The target is a CheW-like domain-containing protein from Paenibacillus.

Target sequence: MASADHYIELGIADESYGIKLGSIHEIIRMQEITFVPNHSKPYLKGVMNLRGSIVPIVSLRCRFGMNEITPNPATRIIVVNSDGLLVGLIVDNVQQVIALDDVQAPPERLGHLDGRFIAAIGQKNGKLIGILHMEYILEAG

Starting nanobody, numbered sequentially along the chain: EVQLVESGGGLVQAGESLRLSCAASGSTSGINIMGWYRQPPGKQREGVAAIFRSGFEVYAESVKGRFAISKANAKNTVYLQMNSLRPEDTAVYYCKVNKGLTEYWGQGTQVTVSS

In silico complex, binder last:
Amino acid sequence: MASADHYIELGIADESYGIKLGSIHEIIRMQEITFVPNHSKPYLKGVMNLRGSIVPIVSLRCRFGMNEITPNPATRIIVVNSDGLLVGLIVDNVQQVIALDDVQAPPERLGHLDGRFIAAIGQKNGKLIGILHMEYILEAG
Amino acid sequence: EVQLVESGGGLVQAGESLRLSCAASGSTSGINIMGWYRQPPGKQREGVAAIFRSGFEVYAESVKGRFAISKANAKNTVYLQMNSLRPEDTAVYYCKVNKGLTEYWGQGTQVTVSS
Repeated sequence: MASADHYIELGIADESYGIKLGSIHEIIRMQEITFVPNHSKPYLKGVMNLRGSIVPIVSLRCRFGMNEITPNPATRIIVVNSDGLLVGLIVDNVQQVIALDDVQAPPERLGHLDGRFIAAIGQKNGKLIGILHMEYILEAG
Repeated sequence: EVQLVESGGGLVQAGESLRLSCAASGSTSGINIMGWYRQPPGKQREGVAAIFRSGFEVYAESVKGRFAISKANAKNTVYLQMNSLRPEDTAVYYCKVNKGLTEYWGQGTQVTVSS
């Protein structure tokens, strides 16, 4: 079945990924985070206050085993809704809304990236885009 | 329950502009995304633009620089300003809003761009 879903295209370390638009609550600029160290989940950087809700913040670069960068004007927090829980994802940038062609099962590995983080691979104009598997990204499942 | 009413469609010549409106009513508290989709003749529905509660805007590549999405929070209304229209922009345009995980769709408004 060709995907009828639309995705938000986002960038991390010069690679493009997609998140289902319907699972996104909000996209905001990088803002102050209350850092809360977590020994077992170093990618969980802390929390932020989103209009009275405390939202945990995950660095996707850290989750993917990549070097962190200093936030810049393109840096965004994508707030996703995963089973009723809001979680903020730090990404390098947000690009566009897209539909994807030829959605296929993910490989075991995508370069150095653990394939469990990818729910599917899609295409846009010949460019491969990994659709993120939020459940695995947010916790070891 | 959310009800959506689109307006502003019509027939225009290439290079002209149109402004679509979509008014949301009913239980509108908690709407987090408002957007526009279109279905060209004989093709699948495709996303055009969306605006988040934060004001962040996203666009399909084919309309970047020509279309602008905006909202009036007090009126629960989303707009699509469509400039430099082309014949390939001909489609039924649909308003969609997300309230949490629930989607609500409008009835659609026809936009026809003649060459």

Every structure and outcome here reflects how a prediction model sees the interface, and none was measured in a lab.

The first mutant combines Ser54Lys, Val58Asp and Tyr59Met in the binder's CDR2 loop. Ser54 hydrogen-bonds to the target's Glu26 and Ile27, Val58 rests against target Ile8 and Val97, and Tyr59 pairs backbone to backbone with Val97. This mutant is predicted to bind far worse than the start and has no reliable placement on the target. A charged aspartate beside hydrophobic side chains is a plausible cause, though any of the mutations could contribute.

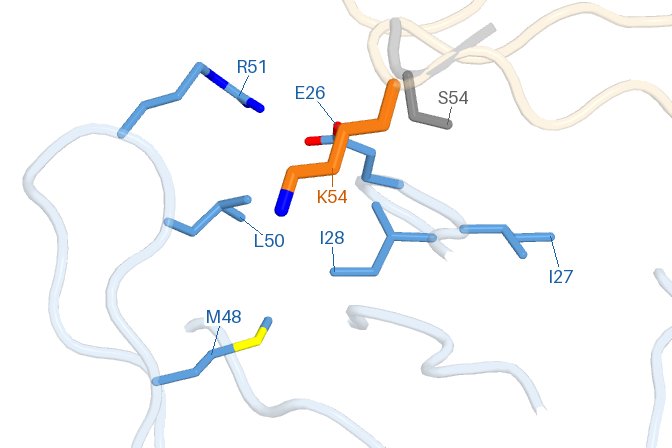
Ser54Lys overlaid on the earlier pose near target Glu26 and Ile27, with the old side chain gray, the new one orange and target residues blue. Throughout, dashed lines are the polar contacts of just the one model drawn; only those that persist from model to model count as bonds in the text.

Phe52Val, again on the starting design, replaces a CDR2 ring that lies against the target's Leu21, Ile24, Glu26 and Ile27. The predicted effect is negative, and the binding position becomes uncertain. Valine is hydrophobic too, but probably too short to cover this largely greasy patch.

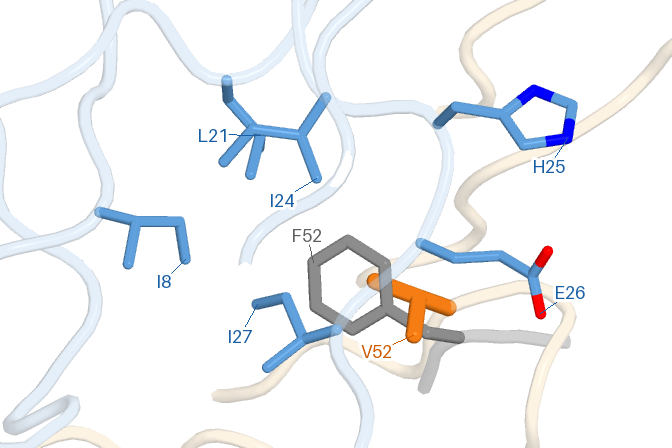
Phe52Val with target Leu21, Ile24, Glu26 and Ile27.

Phe52Tyr keeps the ring that meets that patch and adds a hydroxyl at its tip. The mutant is a poorer predicted binder than the start, with no dependable pose. The hydroxyl may end up among nonpolar groups, losing its water without gaining a hydrogen-bond partner.

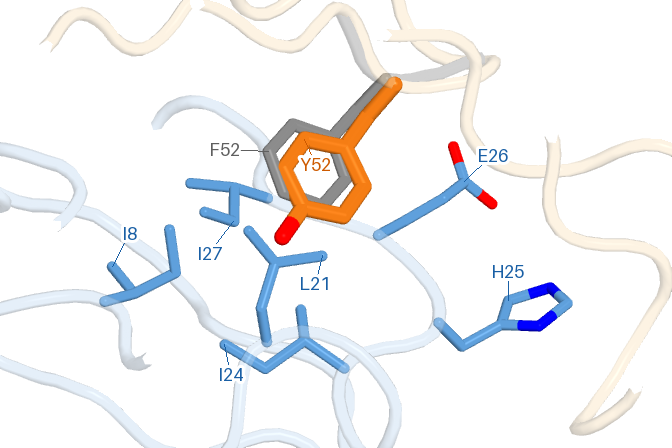
Phe52Tyr beside target Leu21, Ile24 and Ile27.

Next come Phe52Arg, Arg53Phe and Phe56Leu together. Alongside Phe52 on its patch, the binder's Arg53 touches the like-charged target Arg51, and Phe56 contacts target Ile27, Arg76 and Val94. The combination is predicted to bind much worse, and the model cannot place it with confidence. Any relief from removing the charge at 53 may be outweighed by putting one into the hydrophobic site at 52.

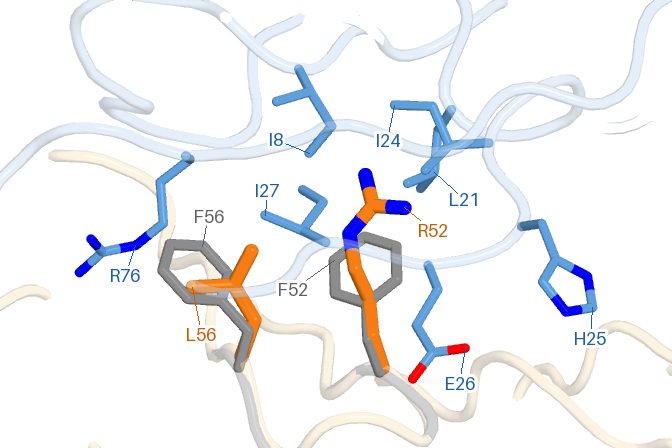
Phe52Arg and Phe56Leu overlaid on the earlier pose, near target Ile24, Ile27 and Arg76.

Ser54Phe alters only the small binder residue that hydrogen-bonds to target Glu26 and the backbone of Ile27. Its predicted effect is strongly negative, leaving no trustworthy interface to inspect. Phenylalanine has no hydroxyl to offer, and its ring is probably too bulky where the loop runs so close to the target's strand.

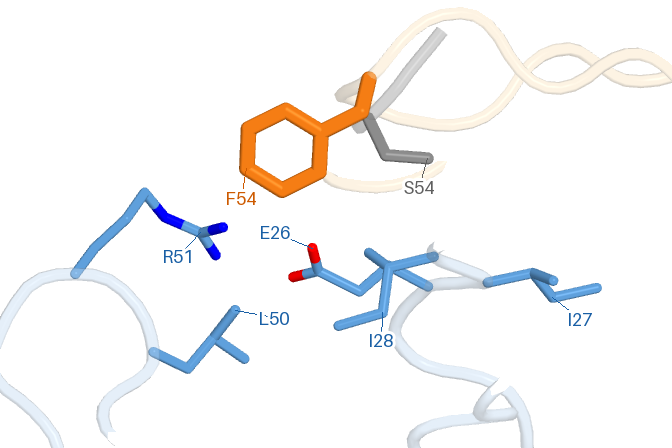
Ser54Phe with target Glu26, Ile27 and Ile28.

Phe52Ile, Phe56Tyr and Val58Pro change the binder's contacts with the target's Ile24, Val94 and Val97, respectively, and their neighbors. The result is a far poorer predicted binder whose position is unresolved. Isoleucine may underfill the site at 52 and proline may distort the backbone, but their effects cannot be separated here.

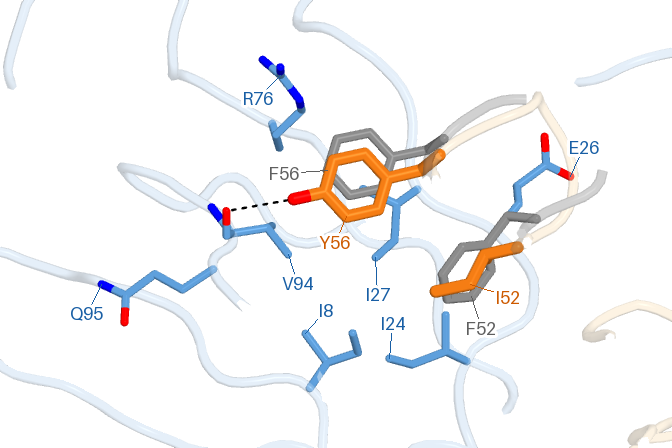
Phe52Ile and Phe56Tyr among target Ile24, Ile27, Arg76 and Val94.

Phe56Met exchanges the ring lying against target Ile27, Arg76 and Val94 for a flexible, nonpolar chain. It is predicted to bind far worse than the start, and no clear pose emerges. An aromatic face can interact favorably with arginine, and methionine may be a weak substitute as a partner for the target's Arg76.

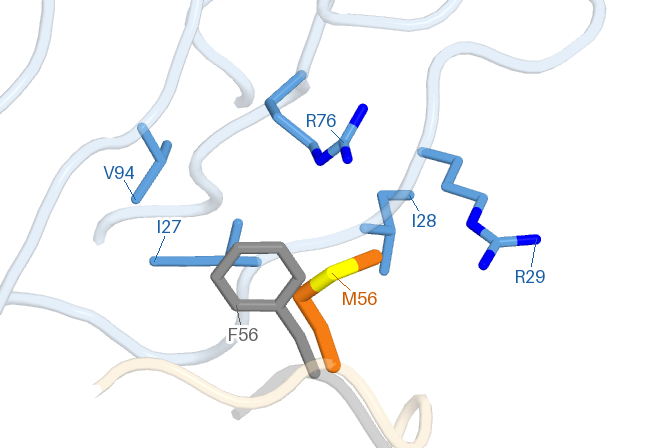
Phe56Met near target Ile27, Arg76 and Val94.

Ser54Arg with Phe56Tyr replaces the serine bonded to target Glu26 and Ile27 and adds a hydroxyl to the ring beside target Arg76. The predicted effect is large and negative, with the docking left in doubt. Arginine could in principle pair with Glu26, but may not fit where serine sits. The tyrosine's share is unknown.

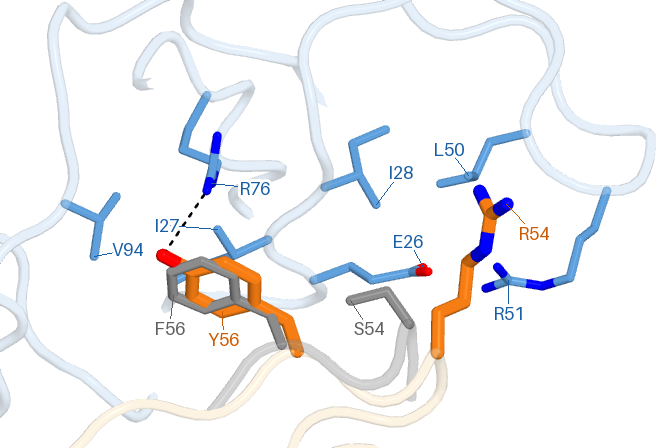
Ser54Arg and Phe56Tyr with target Glu26, Ile27 and Arg76.

Val58Pro now appears alone, at the binder residue touching target Ile8 and Val97. This is a much poorer predicted binder, lacking a settled pose. Proline restricts the backbone and has no amide hydrogen, so it probably disturbs the strand through which the binder's neighboring Tyr59 pairs with target Val97.

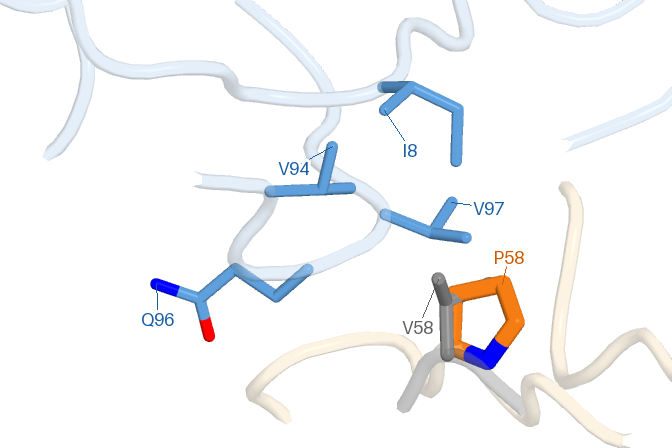
Val58Pro beside target Ile8, Gln96 and Val97.

Asn32Leu, in CDR1, is joined by Phe52Ile and Arg53Gln. The binder's Asn32 touches target His25 and hydrogen-bonds to its backbone, while Phe52 covers the hydrophobic patch and Arg53 faces target Arg51. The mutant is predicted to bind far worse and cannot be positioned reliably. Leucine cannot make asparagine's hydrogen bond and isoleucine shrinks position 52, so little can be concluded about the glutamine.

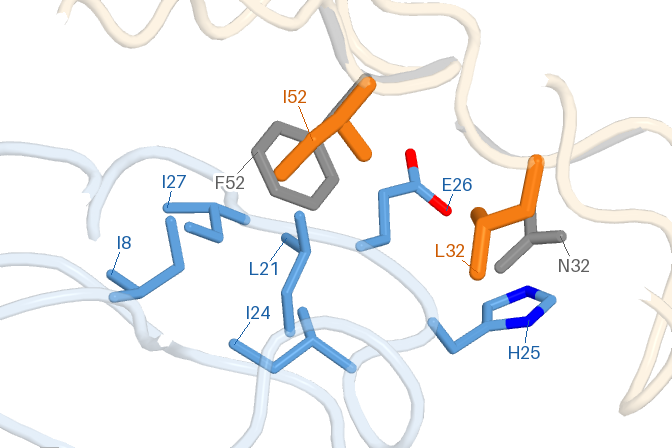
Phe52Ile and Asn32Leu overlaid on the earlier pose, near target Ile24, His25 and Ile27.

Phe52Trp and Phe56Glu replace both the ring on the target's Leu21, Ile24, Glu26 and Ile27 and the ring against its Ile27, Arg76 and Val94. This mutant is predicted to bind better than the start and becomes the best design so far. Trp52 gives up target Leu21 but reaches Ile8 and hydrogen-bonds to the backbone of Ile24. Glu56 loses target Val94, keeps Ile27 and forms a salt bridge with Arg76, while the binder's Val58 picks up target Gln96. Fuller coverage of the patch and a complementary charge could both help, although neither mutation is tested alone.

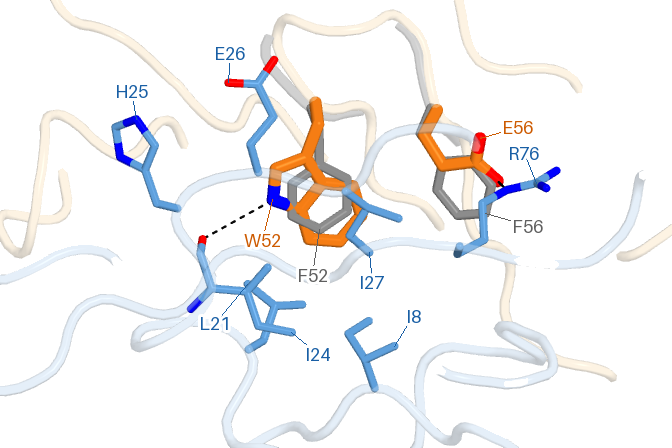
Phe52Trp and Phe56Glu with target Ile8, Ile24, Ile27 and Arg76.

On that new background, Arg53Lys and Glu56Gln alter the residue facing target Arg51 and the one salt-bridged to target Arg76. The predicted effect is strongly negative, and the pose is no longer dependable. Glutamine has nearly the shape of glutamate without its charge, which suggests that the salt bridge matters. Lysine, which keeps a positive charge next to target Arg51, may also play a part.

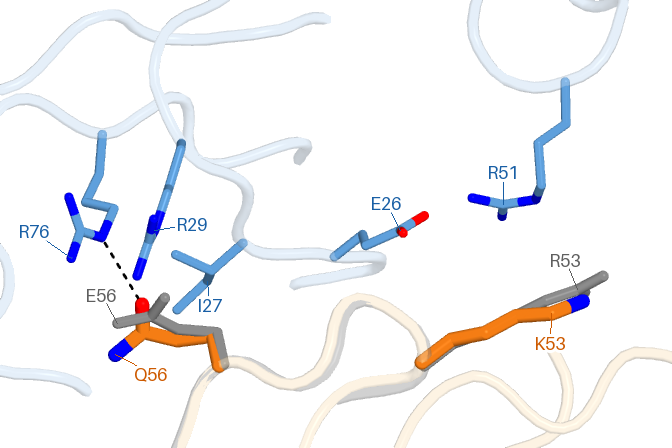
Glu56Gln and Arg53Lys near target Arg29, Arg51 and Arg76.

Arg53Glu reverses the charge of the binder residue lying against target Arg51. The mutant is a better predicted binder and takes over as the best design so far. Glu53 keeps the contact and makes a salt bridge with Arg51, and the binder's Trp52 now touches target Leu21 as well. This single mutation most likely helps by turning repulsion into attraction.

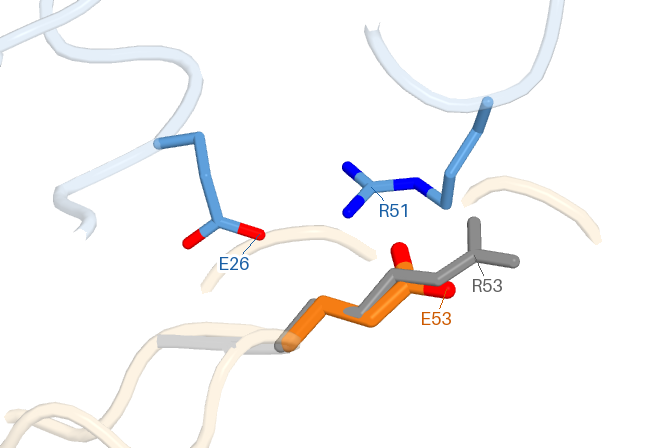
Arg53Glu with target Glu26 and Arg51.

Tyr59Ile changes the residue whose backbone pairs with target Val97, and Asn98His changes a CDR3 residue that only grazes target Gly22. Together they are predicted to bind much worse than the best design so far. Ile59 loses the pairing and merely brushes target Gln95 and Gln96, while His98 skims target Leu21 and Gly22. The binder's Trp52 loses its hydrogen bond and Glu53 its close contact with target Arg51. New links from binder Glu56 to target Arg29 and binder Glu61 to target Gln96 apparently do not compensate. The whole loop may have shifted, suggesting that a side chain can matter even where the contact is through the backbone.

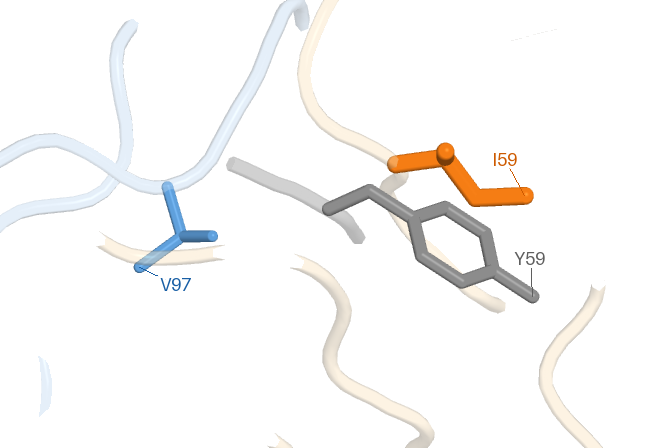
Tyr59Ile beside target Val97.

Ile33Leu, Glu53Gln and Leu101Lys span all three CDRs of the design carrying Trp52, Glu53 and Glu56. Ile33 touches target Leu21, Glu53 is salt-bridged to target Arg51, and Leu101 has only slight contact with target Gly22. The predicted effect is positive, making this the best design so far. Leu33 stays on Leu21, Gln53 hydrogen-bonds to Arg51, and Lys101 makes no lasting contact with the target. The binder's Glu56 gains a salt bridge to target Arg29, and its Asn32 settles against target His25. Meanwhile, binder Trp52 loses its hydrogen bond and Val58 leaves target Gln96. A neutral polar partner seems sufficient for Arg51, but the contacts do not show which mutation brings the gain.

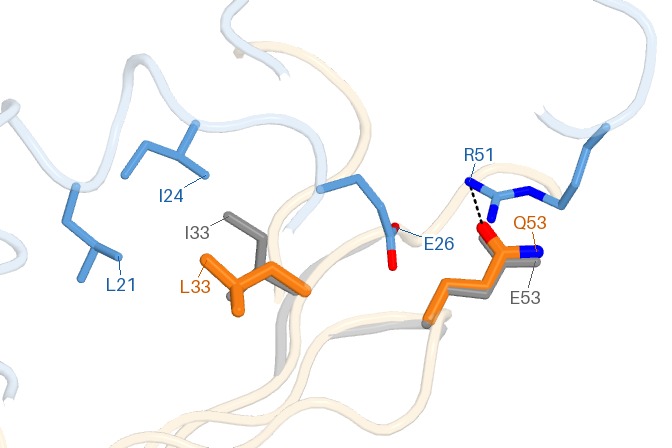
Glu53Gln and Ile33Leu with target Leu21, Ile24 and Arg51.

Ser54Ile and Tyr59Leu are made on this design, where Ser54 bonds to target Glu26 through both backbone and side chain, and also to the backbone of Ile27. Tyr59 still pairs with target Val97. The mutant is a far poorer predicted binder, with no convincing placement. Losing the serine hydroxyl could be enough, though leucine at 59 may also unsettle the strand pairing.

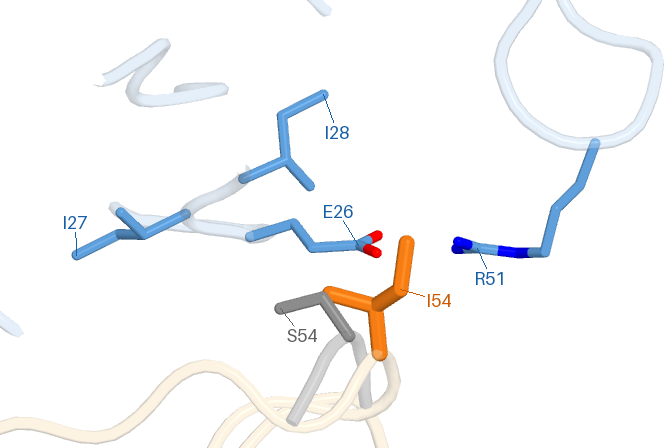
Ser54Ile near target Glu26, Ile27 and Ile28.

Val58Trp, Tyr59Asp and Lys96Leu replace the valine against target Ile8 and Val97, the tyrosine paired with Val97, and a CDR3 lysine with no consistent target contact. The predicted effect is large and negative, and the binder's position is uncertain. Tryptophan may crowd the valine's site, and aspartate tends to suit strands poorly, but neither is isolated.

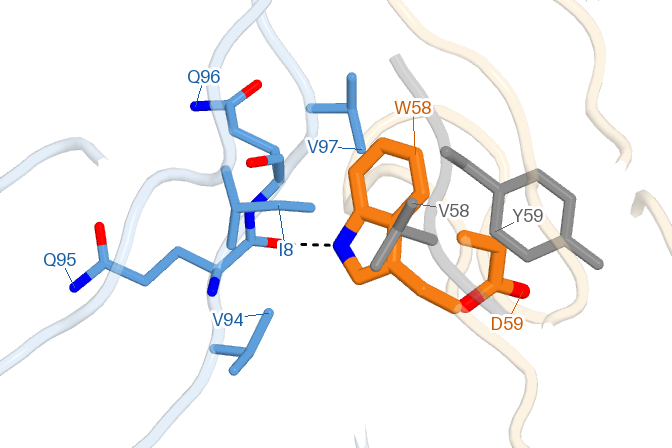
Val58Trp and Tyr59Asp with target Ile8, Gln96 and Val97.

Gln53Glu and Ser54Asn change the binder's hydrogen-bond partners for target Arg51 and for target Glu26 and Ile27. This mutant is predicted to bind far worse, and its pose cannot be trusted. Since glutamate at 53 was accommodated earlier, asparagine is the likelier cause. Even a modestly larger polar side chain may fail to match serine's geometry.

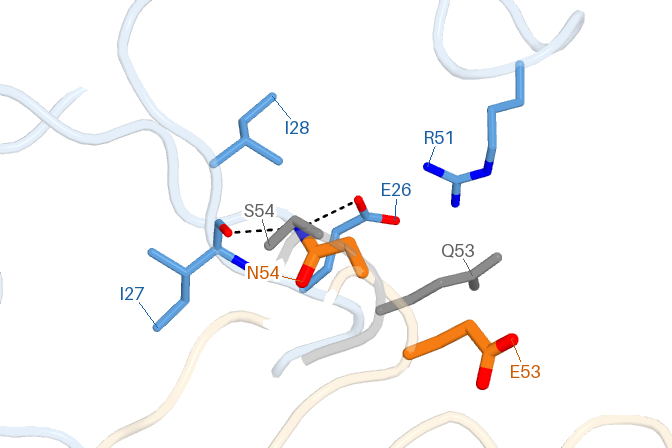
Ser54Asn and Gln53Glu near target Glu26, Ile27 and Arg51.

The best design overall carries Ile33Leu, Phe52Trp, Arg53Gln, Phe56Glu and Leu101Lys. It is predicted to bind far better than the start, and its interface is modelled with confidence.

Final sequence: EVQLVESGGGLVQAGESLRLSCAASGSTSGINLMGWYRQPPGKQREGVAAIWQSGEEVYAESVKGRFAISKANAKNTVYLQMNSLRPEDTAVYYCKVNKGKTEYWGQGTQVTVSS

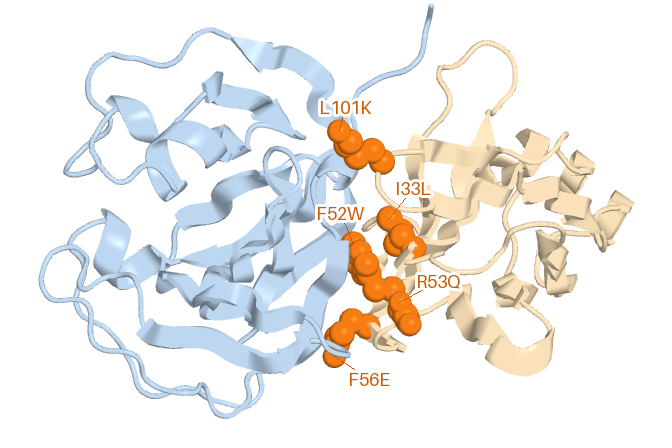
The final complex, with the target pale blue, the binder pale orange and side chains that differ from the start as orange spheres.

Against this target, the predictions favor an interface carried mainly by CDR2. Binder position 52 suits a large aromatic side chain, with tryptophan covering the target's Ile8, Leu21, Ile24 and Ile27. Position 53 suits glutamine or glutamate opposite target Arg51, and position 56 suits glutamate beside target Arg29 and Arg76. Ser54 is best kept for its hydrogen bonds to target Glu26 and Ile27, as are Val58 and Tyr59 along target Val97, although Tyr59 was only ever changed alongside other residues.

Around this core, the binder's Asn32 and Leu33 meet target His25 and Leu21, its framework Tyr37 and Gly47 meet target His6, and its Lys64 bonds to target Gln95 and Gln96. The predictions argue against small side chains or tyrosine at 52, positive charge facing the target's arginines, anything larger than serine at 54, methionine at 56 and proline at 58.